Nanobody design against a transcobalamin-like C-terminal domain

The target is the transcobalamin-like C-terminal domain-containing protein from Bacilli.

Target sequence: MKKWLFLMSASATLVACGTEATETAESINQANDLIEVTINVAVDGETIEDGSITSNVEEDAVLFDVMEASFDVEDEDGFITAINGYEQDEDANKYWLFDLNGEMAPVGAQDLELSDGDVVDFNLEELE

Starting nanobody, numbered sequentially along the chain: QVQLQESGGGLVQAGGSLRLSCAASGTISILLLSGWYRQAPGKERELVASIDVRGGTDYADSVKGRFTISRDNAKNTVYLQMNSLKPEDTAVYYCAVDDYRSGRYRGDFDYWGQGTQVTVSS

In silico complex, binder last:
Amino acid sequence: MKKWLFLMSASATLVACGTEATETAESINQANDLIEVTINVAVDGETIEDGSITSNVEEDAVLFDVMEASFDVEDEDGFITAINGYEQDEDANKYWLFDLNGEMAPVGAQDLELSDGDVVDFNLEELE
Amino acid sequence: QVQLQESGGGLVQAGGSLRLSCAASGTISILLLSGWYRQAPGKERELVASIDVRGGTDYADSVKGRFTISRDNAKNTVYLQMNSLKPEDTAVYYCAVDDYRSGRYRGDFDYWGQGTQVTVSS
């Protein structure tokens, strides 16, 4: 009986709980290597329903992958053609473009690696 | 592949004007960035003007107020209006573009024209 109580206090449960808590703390510490990014999605300059998110992603995450994880995205070879059912329309000269930190993005979404604090603004817009 | 054809170069007297055109053809989606560069003999190629897909422009200090870049997206054509030309503007002028589908930004544009000569006599 006394040995059983020490095994129940060994409560590998206590050790396992301690181990699980330690492992959880370590997992939380690994998650603290995440970066925070903000993504806004608009049509003709107006943010769509569920179009504004803040996401915690891996350091150097690729924007295209974050978009696929966060929205209903259609693409052609990594070039986004629809977001949440809003499709670009070449006959109307309307395209999905995005800005990075207030400036027009220099690369496509599949080539953009994100940094902490990045703000990405997608807009479906008519080009003049 | 995108092909660029410059036109509108030539000989002009100082104080005169020229308009350069750059027609893009081939497999094009949209032009994210278009630019005009120039290279005088014995000098490095320099940016003269650029225009982005939304009409935002940038100019070399030496041409501000004299040159105007514009584009016609329906024709995939970029223009450079050059006014008040000086002998120092004499160079080969090159058109350059980045297409939407080129995918990777670099220090140089993806596609370049063959160049058109502009000669400004004093």
């Amino acid at each position: 009986m006394k040995k059983w109580l020490f095994l129940m206090s060994a409560s590998a449960t206590l050790v396992a709980c301690g181990t699980e808590a330690t492992e959880t703390a370590e997992s939380i510490n690994q998650a603290n290597d995440l970066i925070e990014v903000t993504i806004n999605v608009a049509v003709d300059g107006e943010t769509i329903e569920d179009g504004s998110i803040t996401s915690n992603v891996e350091e150097d995450a690729v924007l295209f992958d974050v978009m696929e994880a966060s929205f209903d995205v259609e693409d052609e070879d990594g070039f986004i053609t629809a977001i949440n059912g809003y499709e670009q329309d070449e006959d109307a000269n309307k395209y999905w473009l995005f800005d990075l930190n207030g400036e027009m993005a220099p690369v496509g979404a599949q080539d953009l690696e994100l940094s902490d604090g990045d703000v990405v603004d997608f807009n479906l817009e008519e080009l003049e | 592949q995108v092909q660029l054809q410059e036109s509108g170069g030539g000989l002009v007297q100082a104080g005169g004007s020229l308009r350069l055109s750059c027609a893009a053809s081939g497999t094009i989606s949209i032009l994210l960035l278009s630019g005009w560069y120039r290279q005088a003999p014995g000098k490095e190629r320099e940016l003269v003007a650029s225009i982005d897909v939304r009409g935002g422009t940038d100019y070399a200090d030496s041409v501000k107020g004299r040159f105007t870049i514009s584009r016609d997206n329906a024709k995939n054509t970029v223009y450079l209006q050059m006014n008040s030309l000086k002998p120092e503007d004499t160079a080969v002028y090159y058109c350059a573009v980045d297409d939407y589908r080129s995918g990777r930004y670099r220090g140089d544009f993806d596609y370049w024209g063959q160049g058109t000569q502009v000669t400004v006599s004093s």

All structures and binding outcomes here come from computation, not from experiment.

Round 1. What does D52Y/Y100R/R104H do to the starting nanobody, our first reference? Result: The combination is predicted to be damaging. In the reference, binder D52 in CDR2 rests against target M104. In CDR3, Y100 lies against target F79 and hydrogen-bonds to the backbone of target W96, while R104 only grazes the surface. The variant cannot be placed reliably on the target, so its contacts are unknown and no single swap can be blamed. The reference stays.

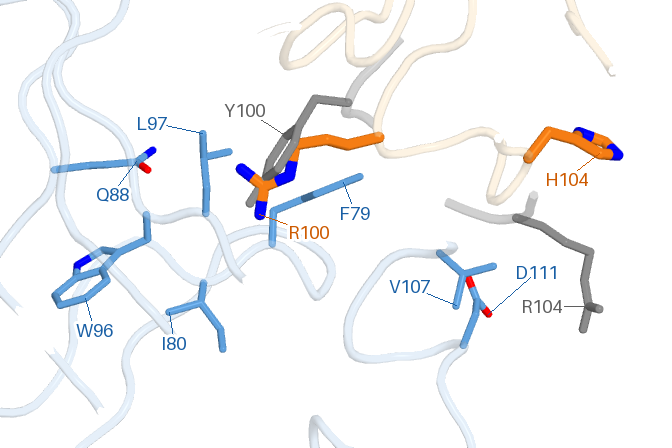
Y100R and R104H near target F79, W96, V107 and D111, with old side chains in gray, new ones in orange and target residues in blue. Here and below, any dashes link polar atoms that lie close in one sampled model; the text follows the consensus of the predictions, so the two can differ.

Round 2. How does the binder fare with I30L/R106Y? Result: This pair is predicted to stabilize the complex. In CDR1, L30 keeps the isoleucine's contacts with target Y95 and L127. In CDR3, R106 had no lasting partner, whereas Y106 lies against target P106 and V107 and forms a backbone-to-backbone hydrogen bond with P106. That added contact may outweigh what is lost, binder V53 against target M104 and binder Y100 against target F79, though neither swap is isolated. This variant becomes the reference.

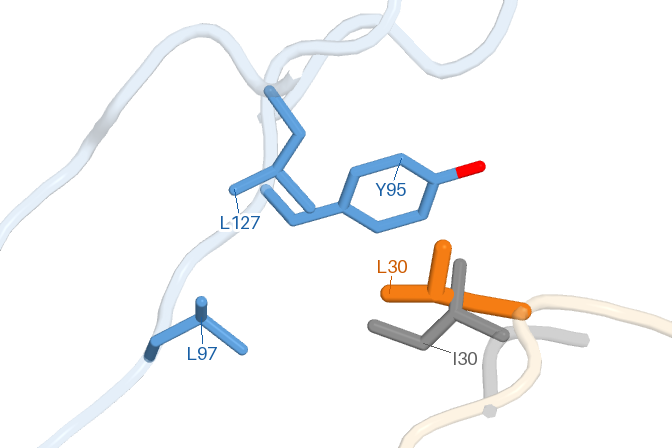
I30L beside target Y95, L97 and L127.

Round 3. What follows from Y105V in CDR3? Result: The swap is predicted to be tolerated, with little net change. Binder Y105 covers target P106, V107 and G108, and its backbone hydrogen-bonds to that of P106. Valine retains only the V107 contact. The contacts do not explain why this costs so little, although one nonpolar contact with the loop may suffice here. The reference is unchanged.

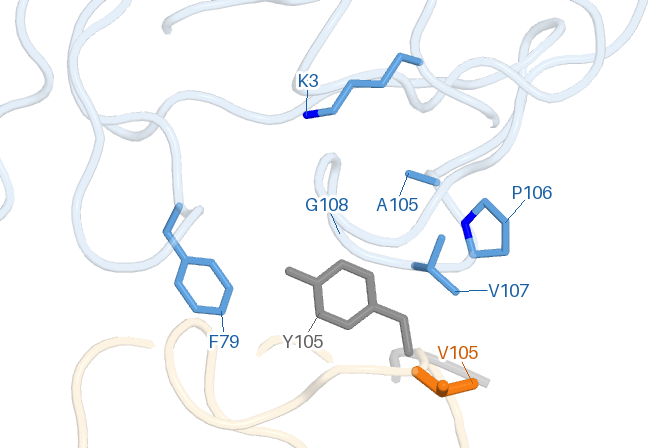
Y105V beside the target loop from A105 to G108.

Round 4. What is the effect of R54Y/D58Y/Y105V? Result: Together, the swaps are predicted to be neutral. In CDR2, R54 gives up salt bridges with target D99 and E125, but Y54 hydrogen-bonds to D99 and lies against target L97 and M104. Binder position 58 has no steady partner either way, and V105 again holds only target V107. Binder L30 and V53 gain target L97, while V53 loses target L127. New packing plausibly compensates for the lost charge pairs. None of these swaps is kept.

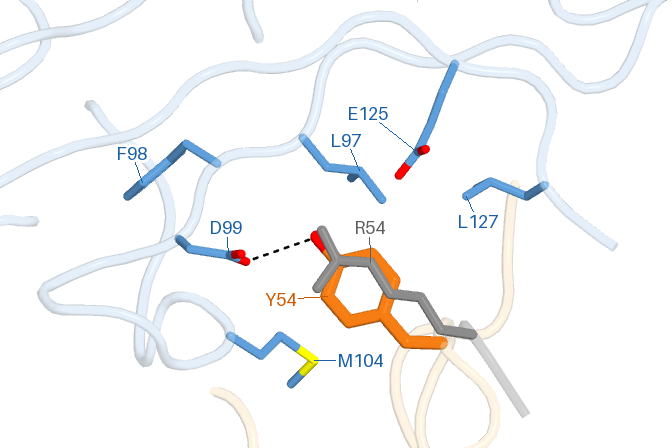
R54Y among target L97, D99, M104 and E125.

Round 5. Where does S29L/D98N/G103K take the design? Result: The set is predicted to be advantageous. In CDR1, S29 only brushed target Y95, whereas L29 meets the ring of target F79. In CDR3, position 98 remains without a steady partner and position 103 stays marginal. The pose shifts, bringing binder V53 onto target L97 and binder Y100 back onto F79. Y100 loses its hydrogen bond to target W96, and binder R101 its salt bridges with target E76 and E90. Extra hydrophobic packing may account for the gain, but the credit belongs to the set, which enters the reference.

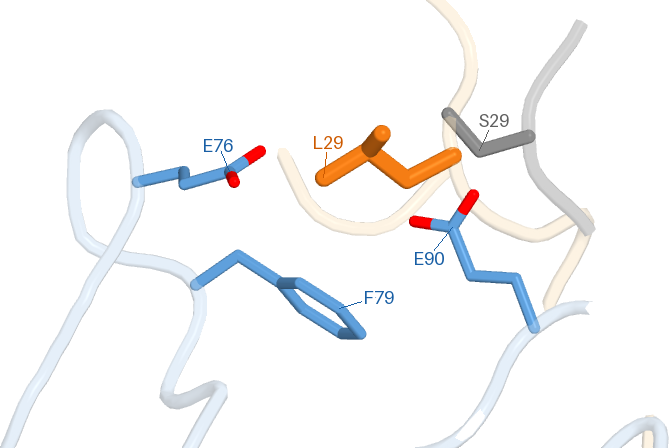
S29L near target E76, F79 and E90.

Round 6. What happens with R54K? Result: Lysine is predicted to destabilize the complex. Like arginine, it touches target L97 and forms salt bridges with target D99 and E125, so the contacts alone do not explain the loss. Perhaps this spot favors a broad, flat, hydrogen-bonding group, which would also fit the tyrosine tolerated in round 4. R54 stays.

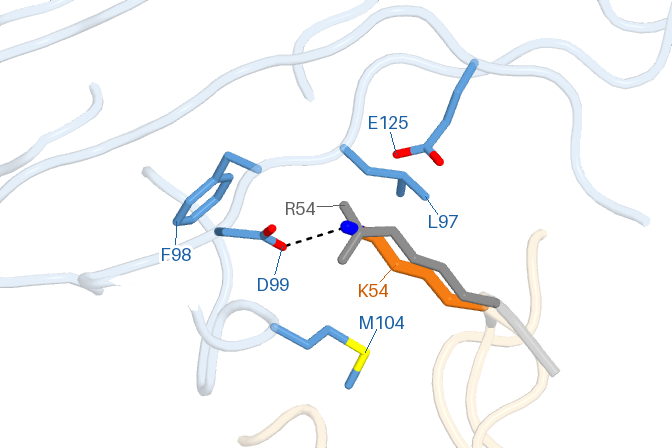
R54K with target L97, D99, M104 and E125.

Round 7. How does L30R/S102R/Y105I compare with the reference? Result: These swaps are predicted to be damaging. Binder position 30 leaves target Y95 and L127, with the arginine instead hydrogen-bonding to target N93. Binder Y105 spanned target A105 to G108 with hydrogen bonds to the loop's backbone, but I105 only skims P106. Position 102 remains peripheral. In the shifted pose, binder L31 and Y100 find new partners, while L29 and Y100 lose target F79, and V53 loses target L97. Disturbing two packing sites at once probably outweighs the new contacts, and the reference stands.

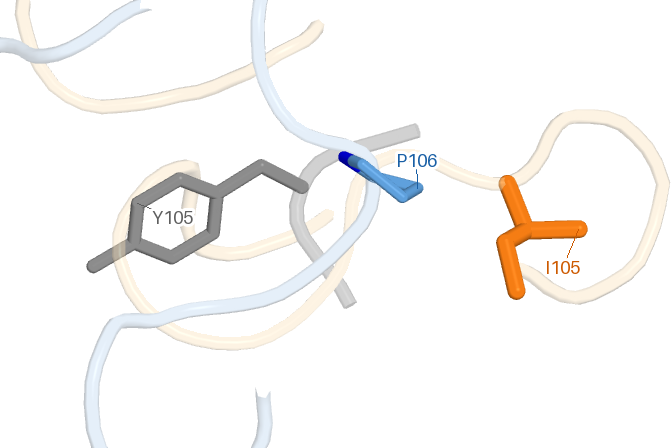
Y105I near target P106, with the old binder laid onto the new pose.

Round 8. What comes of I28V in CDR1? Result: The predicted effect is negligible. Neither isoleucine nor valine makes lasting contact with the target, so removing one methyl group here presumably leaves the interface alone. The reference keeps I28.

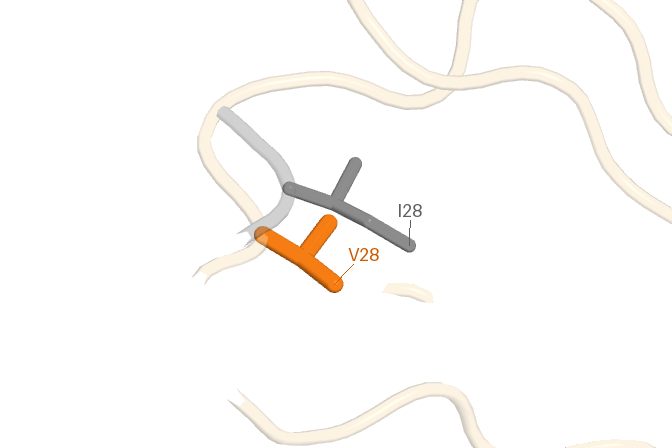
I28V, with no target residue close enough to be drawn.

Round 9. And L30V, two positions along? Result: Destabilization of the complex is predicted. Valine still reaches target Y95 and L127, but binder L29 loses target F79. Binder Y100 gains a hydrogen bond to the backbone of target I80, and binder R101 gains contact with F79 and a salt bridge with target E76, yet these do not make up the difference. The shorter side chain may fill the hydrophobic patch less well. L30 is retained.

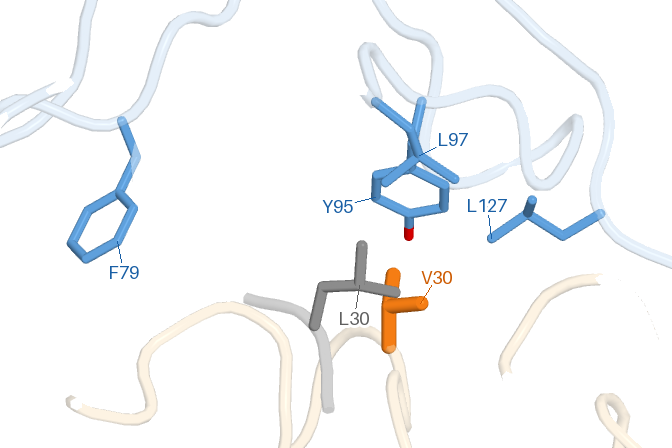
L30V near target F79, Y95, L97 and L127.

Round 10. What does L30Y/K103A/Y105S bring? Result: The trio is predicted to be severely damaging. It replaces the binder leucine that meets target Y95 and L127, a lysine that grazes target V107, and the tyrosine covering the target's A105 to G108 loop. No dependable pose emerges, so the new contacts cannot be read. Crowding at position 30 and lost packing at 105 are possible causes that this round cannot separate. The reference holds.

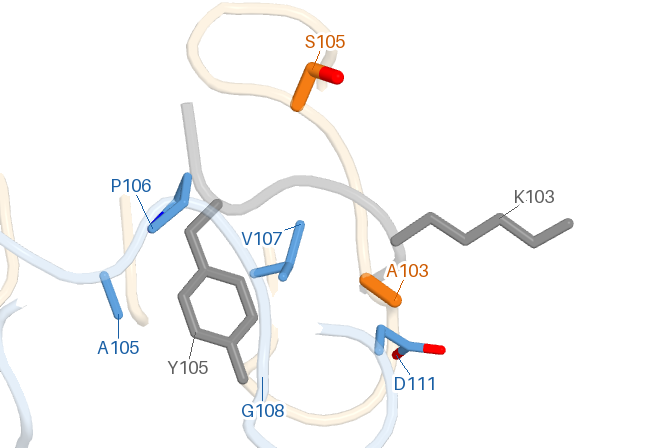
Y105S and K103A near target A105 to G108 and D111, with the variant laid onto the earlier design's pose.

Round 11. What about Y106R, which restores the starting residue? Result: The reversal is predicted to be tolerated, leaving the design about level. Binder Y106 now rests against target M104, and arginine touches both M104 and target P106, although binder L29 loses target F79. Either long side chain seems able to cover the methionine. The gain in round 2 therefore need not have depended on tyrosine, though the pose has since changed. Y106 remains.

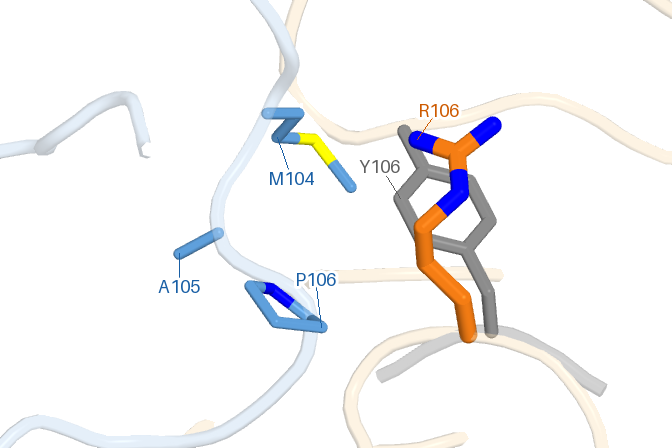
Y106R beside target M104, A105 and P106.

Round 12. How does the complex respond to Y105F/Y106N? Result: The two swaps are predicted to destabilize it. Binder F105 keeps the backbone hydrogen bond with target P106 and the contact with V107, but loses the wider coverage and the hydrogen bond to target G108. Binder N106 no longer holds target M104, and binder L29 leaves target F79. Since valine was tolerated at 105 in an earlier reference, the short, polar N106 is a reasonable suspect, but it is not tested alone. Both tyrosines stay.

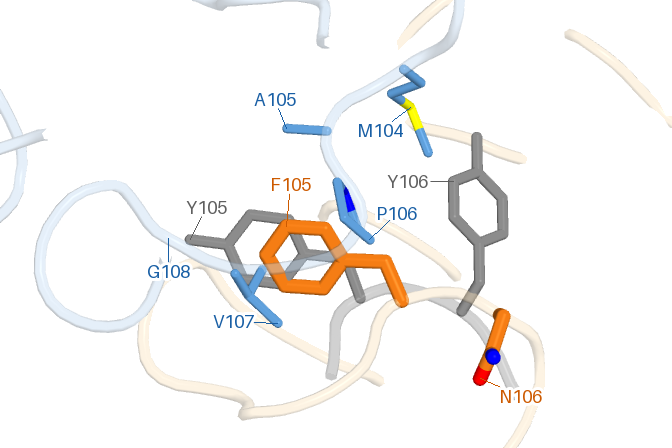
Y105F and Y106N along target M104 to G108.

Round 13. What does D52S/S102N/K103G change? Result: Heavy damage is predicted. Binder D52 rested against target M104, whereas serine has no steady partner. Binder position 102 loses a faint contact with target D111, and 103 remains marginal. Binder Y105 gains M104 but loses target V107 and G108, while binder L30 gains target F79. Losing the contact at 52 and displacing Y105 could both contribute. The reference is kept.

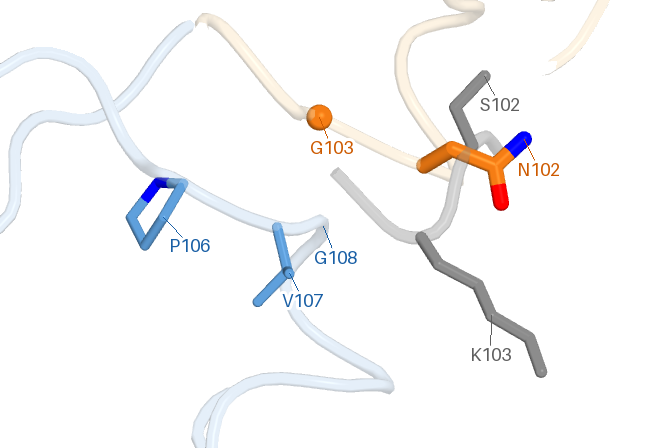
K103G and S102N near target P106, V107 and G108, with the old binder laid onto the new pose.

Round 14. What is the outcome of L29A/L30S/Y106V? Result: The complex is predicted to be strongly destabilized. Binder L29 met target F79, L30 met target Y95 and L127, and Y106 met target M104. Now A29 and S30 only brush Y95, and V106 only brushes target P106. Shrinking all three side chains probably exposes too much hydrophobic surface, although their shares are unknown. The swaps are dropped.

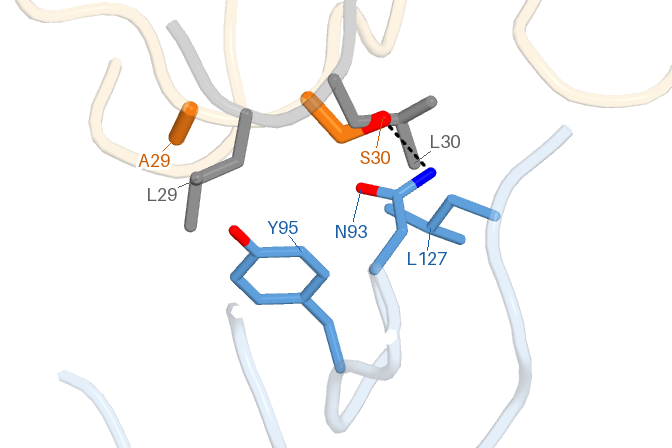
L30S and L29A near target N93, Y95 and L127, with the old binder laid onto the new pose.

Round 15. What does V53S do in CDR2? Result: This single swap is predicted to be damaging. Valine sits against target L97, M104 and L127, all nonpolar, while serine makes only glancing contact with them. A smaller, polar side chain likely both underfills this patch and suits its chemistry poorly. V53 stays in the reference.

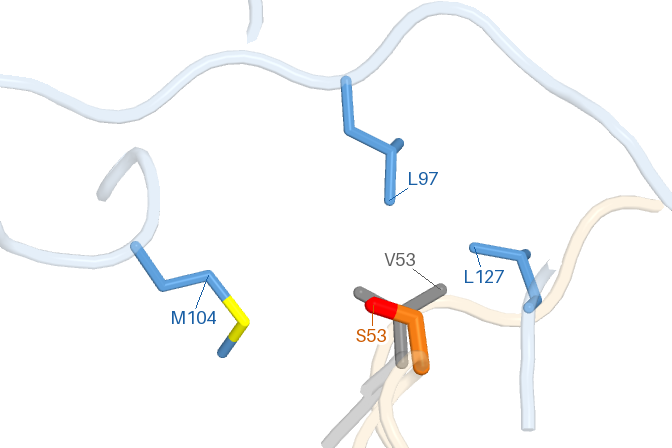
V53S facing target L97, M104 and L127.

Round 16. How does Y100A in CDR3 play out? Result: Alanine is predicted to be advantageous. It keeps the tyrosine's contact with target F79, and binder L30 takes over from L29 against that ring. The tyrosine's hydrogen bond to target W96 had already gone in round 5, so its bulk may have offered little, and removing it may let the loops settle more comfortably. This variant becomes the reference.

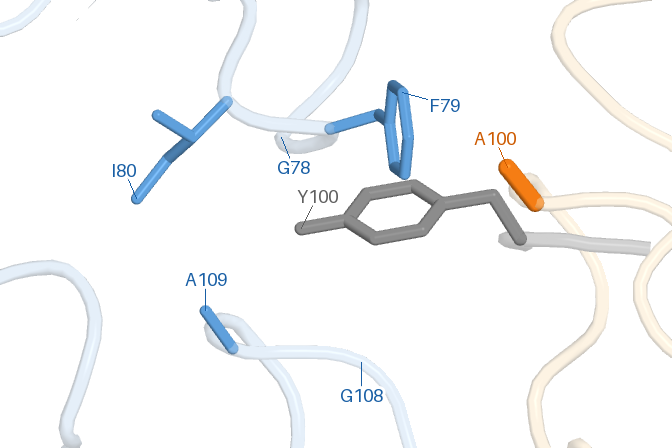
Y100A near target G78, F79 and I80.

The best design overall carries S29L/I30L/D98N/Y100A/G103K/R106Y. It is predicted to bind far better than the start, with moderate confidence in the modelled interface.

Final sequence: QVQLQESGGGLVQAGGSLRLSCAASGTILLLLLSGWYRQAPGKERELVASIDVRGGTDYADSVKGRFTISRDNAKNTVYLQMNSLKPEDTAVYYCAVNDARSKRYYGDFDYWGQGTQVTVSS

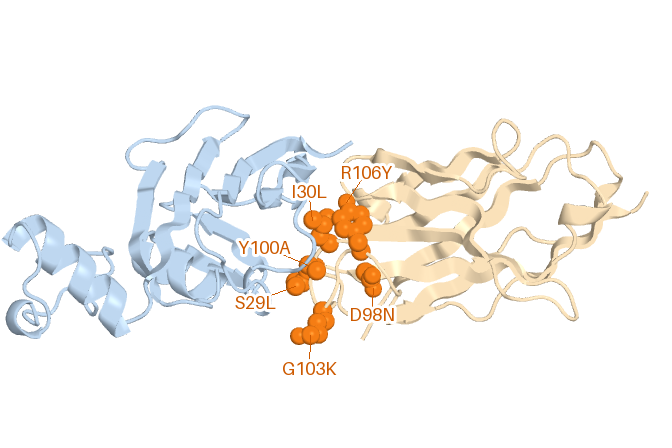
The whole final complex, with the target in pale blue, the binder in pale orange and side chains that differ from the start as orange spheres.

What does this target want from a binder? The predictions favor hydrophobic cover for its strand residues F79, Y95, L97 and L127 and its loop residue M104. Binder L30 meets the first two and L127, and does better than valine, while binder V53 meets L97, M104 and L127, and does better than serine. Beside F79, a small alanine at binder position 100 is preferred to tyrosine.

At the neighboring acidic pair, target D99 and E125, the predictions favor arginine over lysine at binder position 54, with tyrosine tolerated in one combination. Binder Y105 covers target P106 to G108, though valine was tolerated in an earlier pose. Binder D52 and a long side chain at 106, tyrosine or arginine, flank target M104. Around the edge, binder L29 touches target E76, R101 forms a salt bridge with target D77, and framework N73 hydrogen-bonds to target N93, but none of these contacts is tested alone.

The predictions argue against shrinking binder positions 30 and 53 or assuming that any positive charge will serve at 54. Combinations that replace D52, put serine, arginine or tyrosine at 30, or shorten 106 also fare poorly, although the blame there is shared.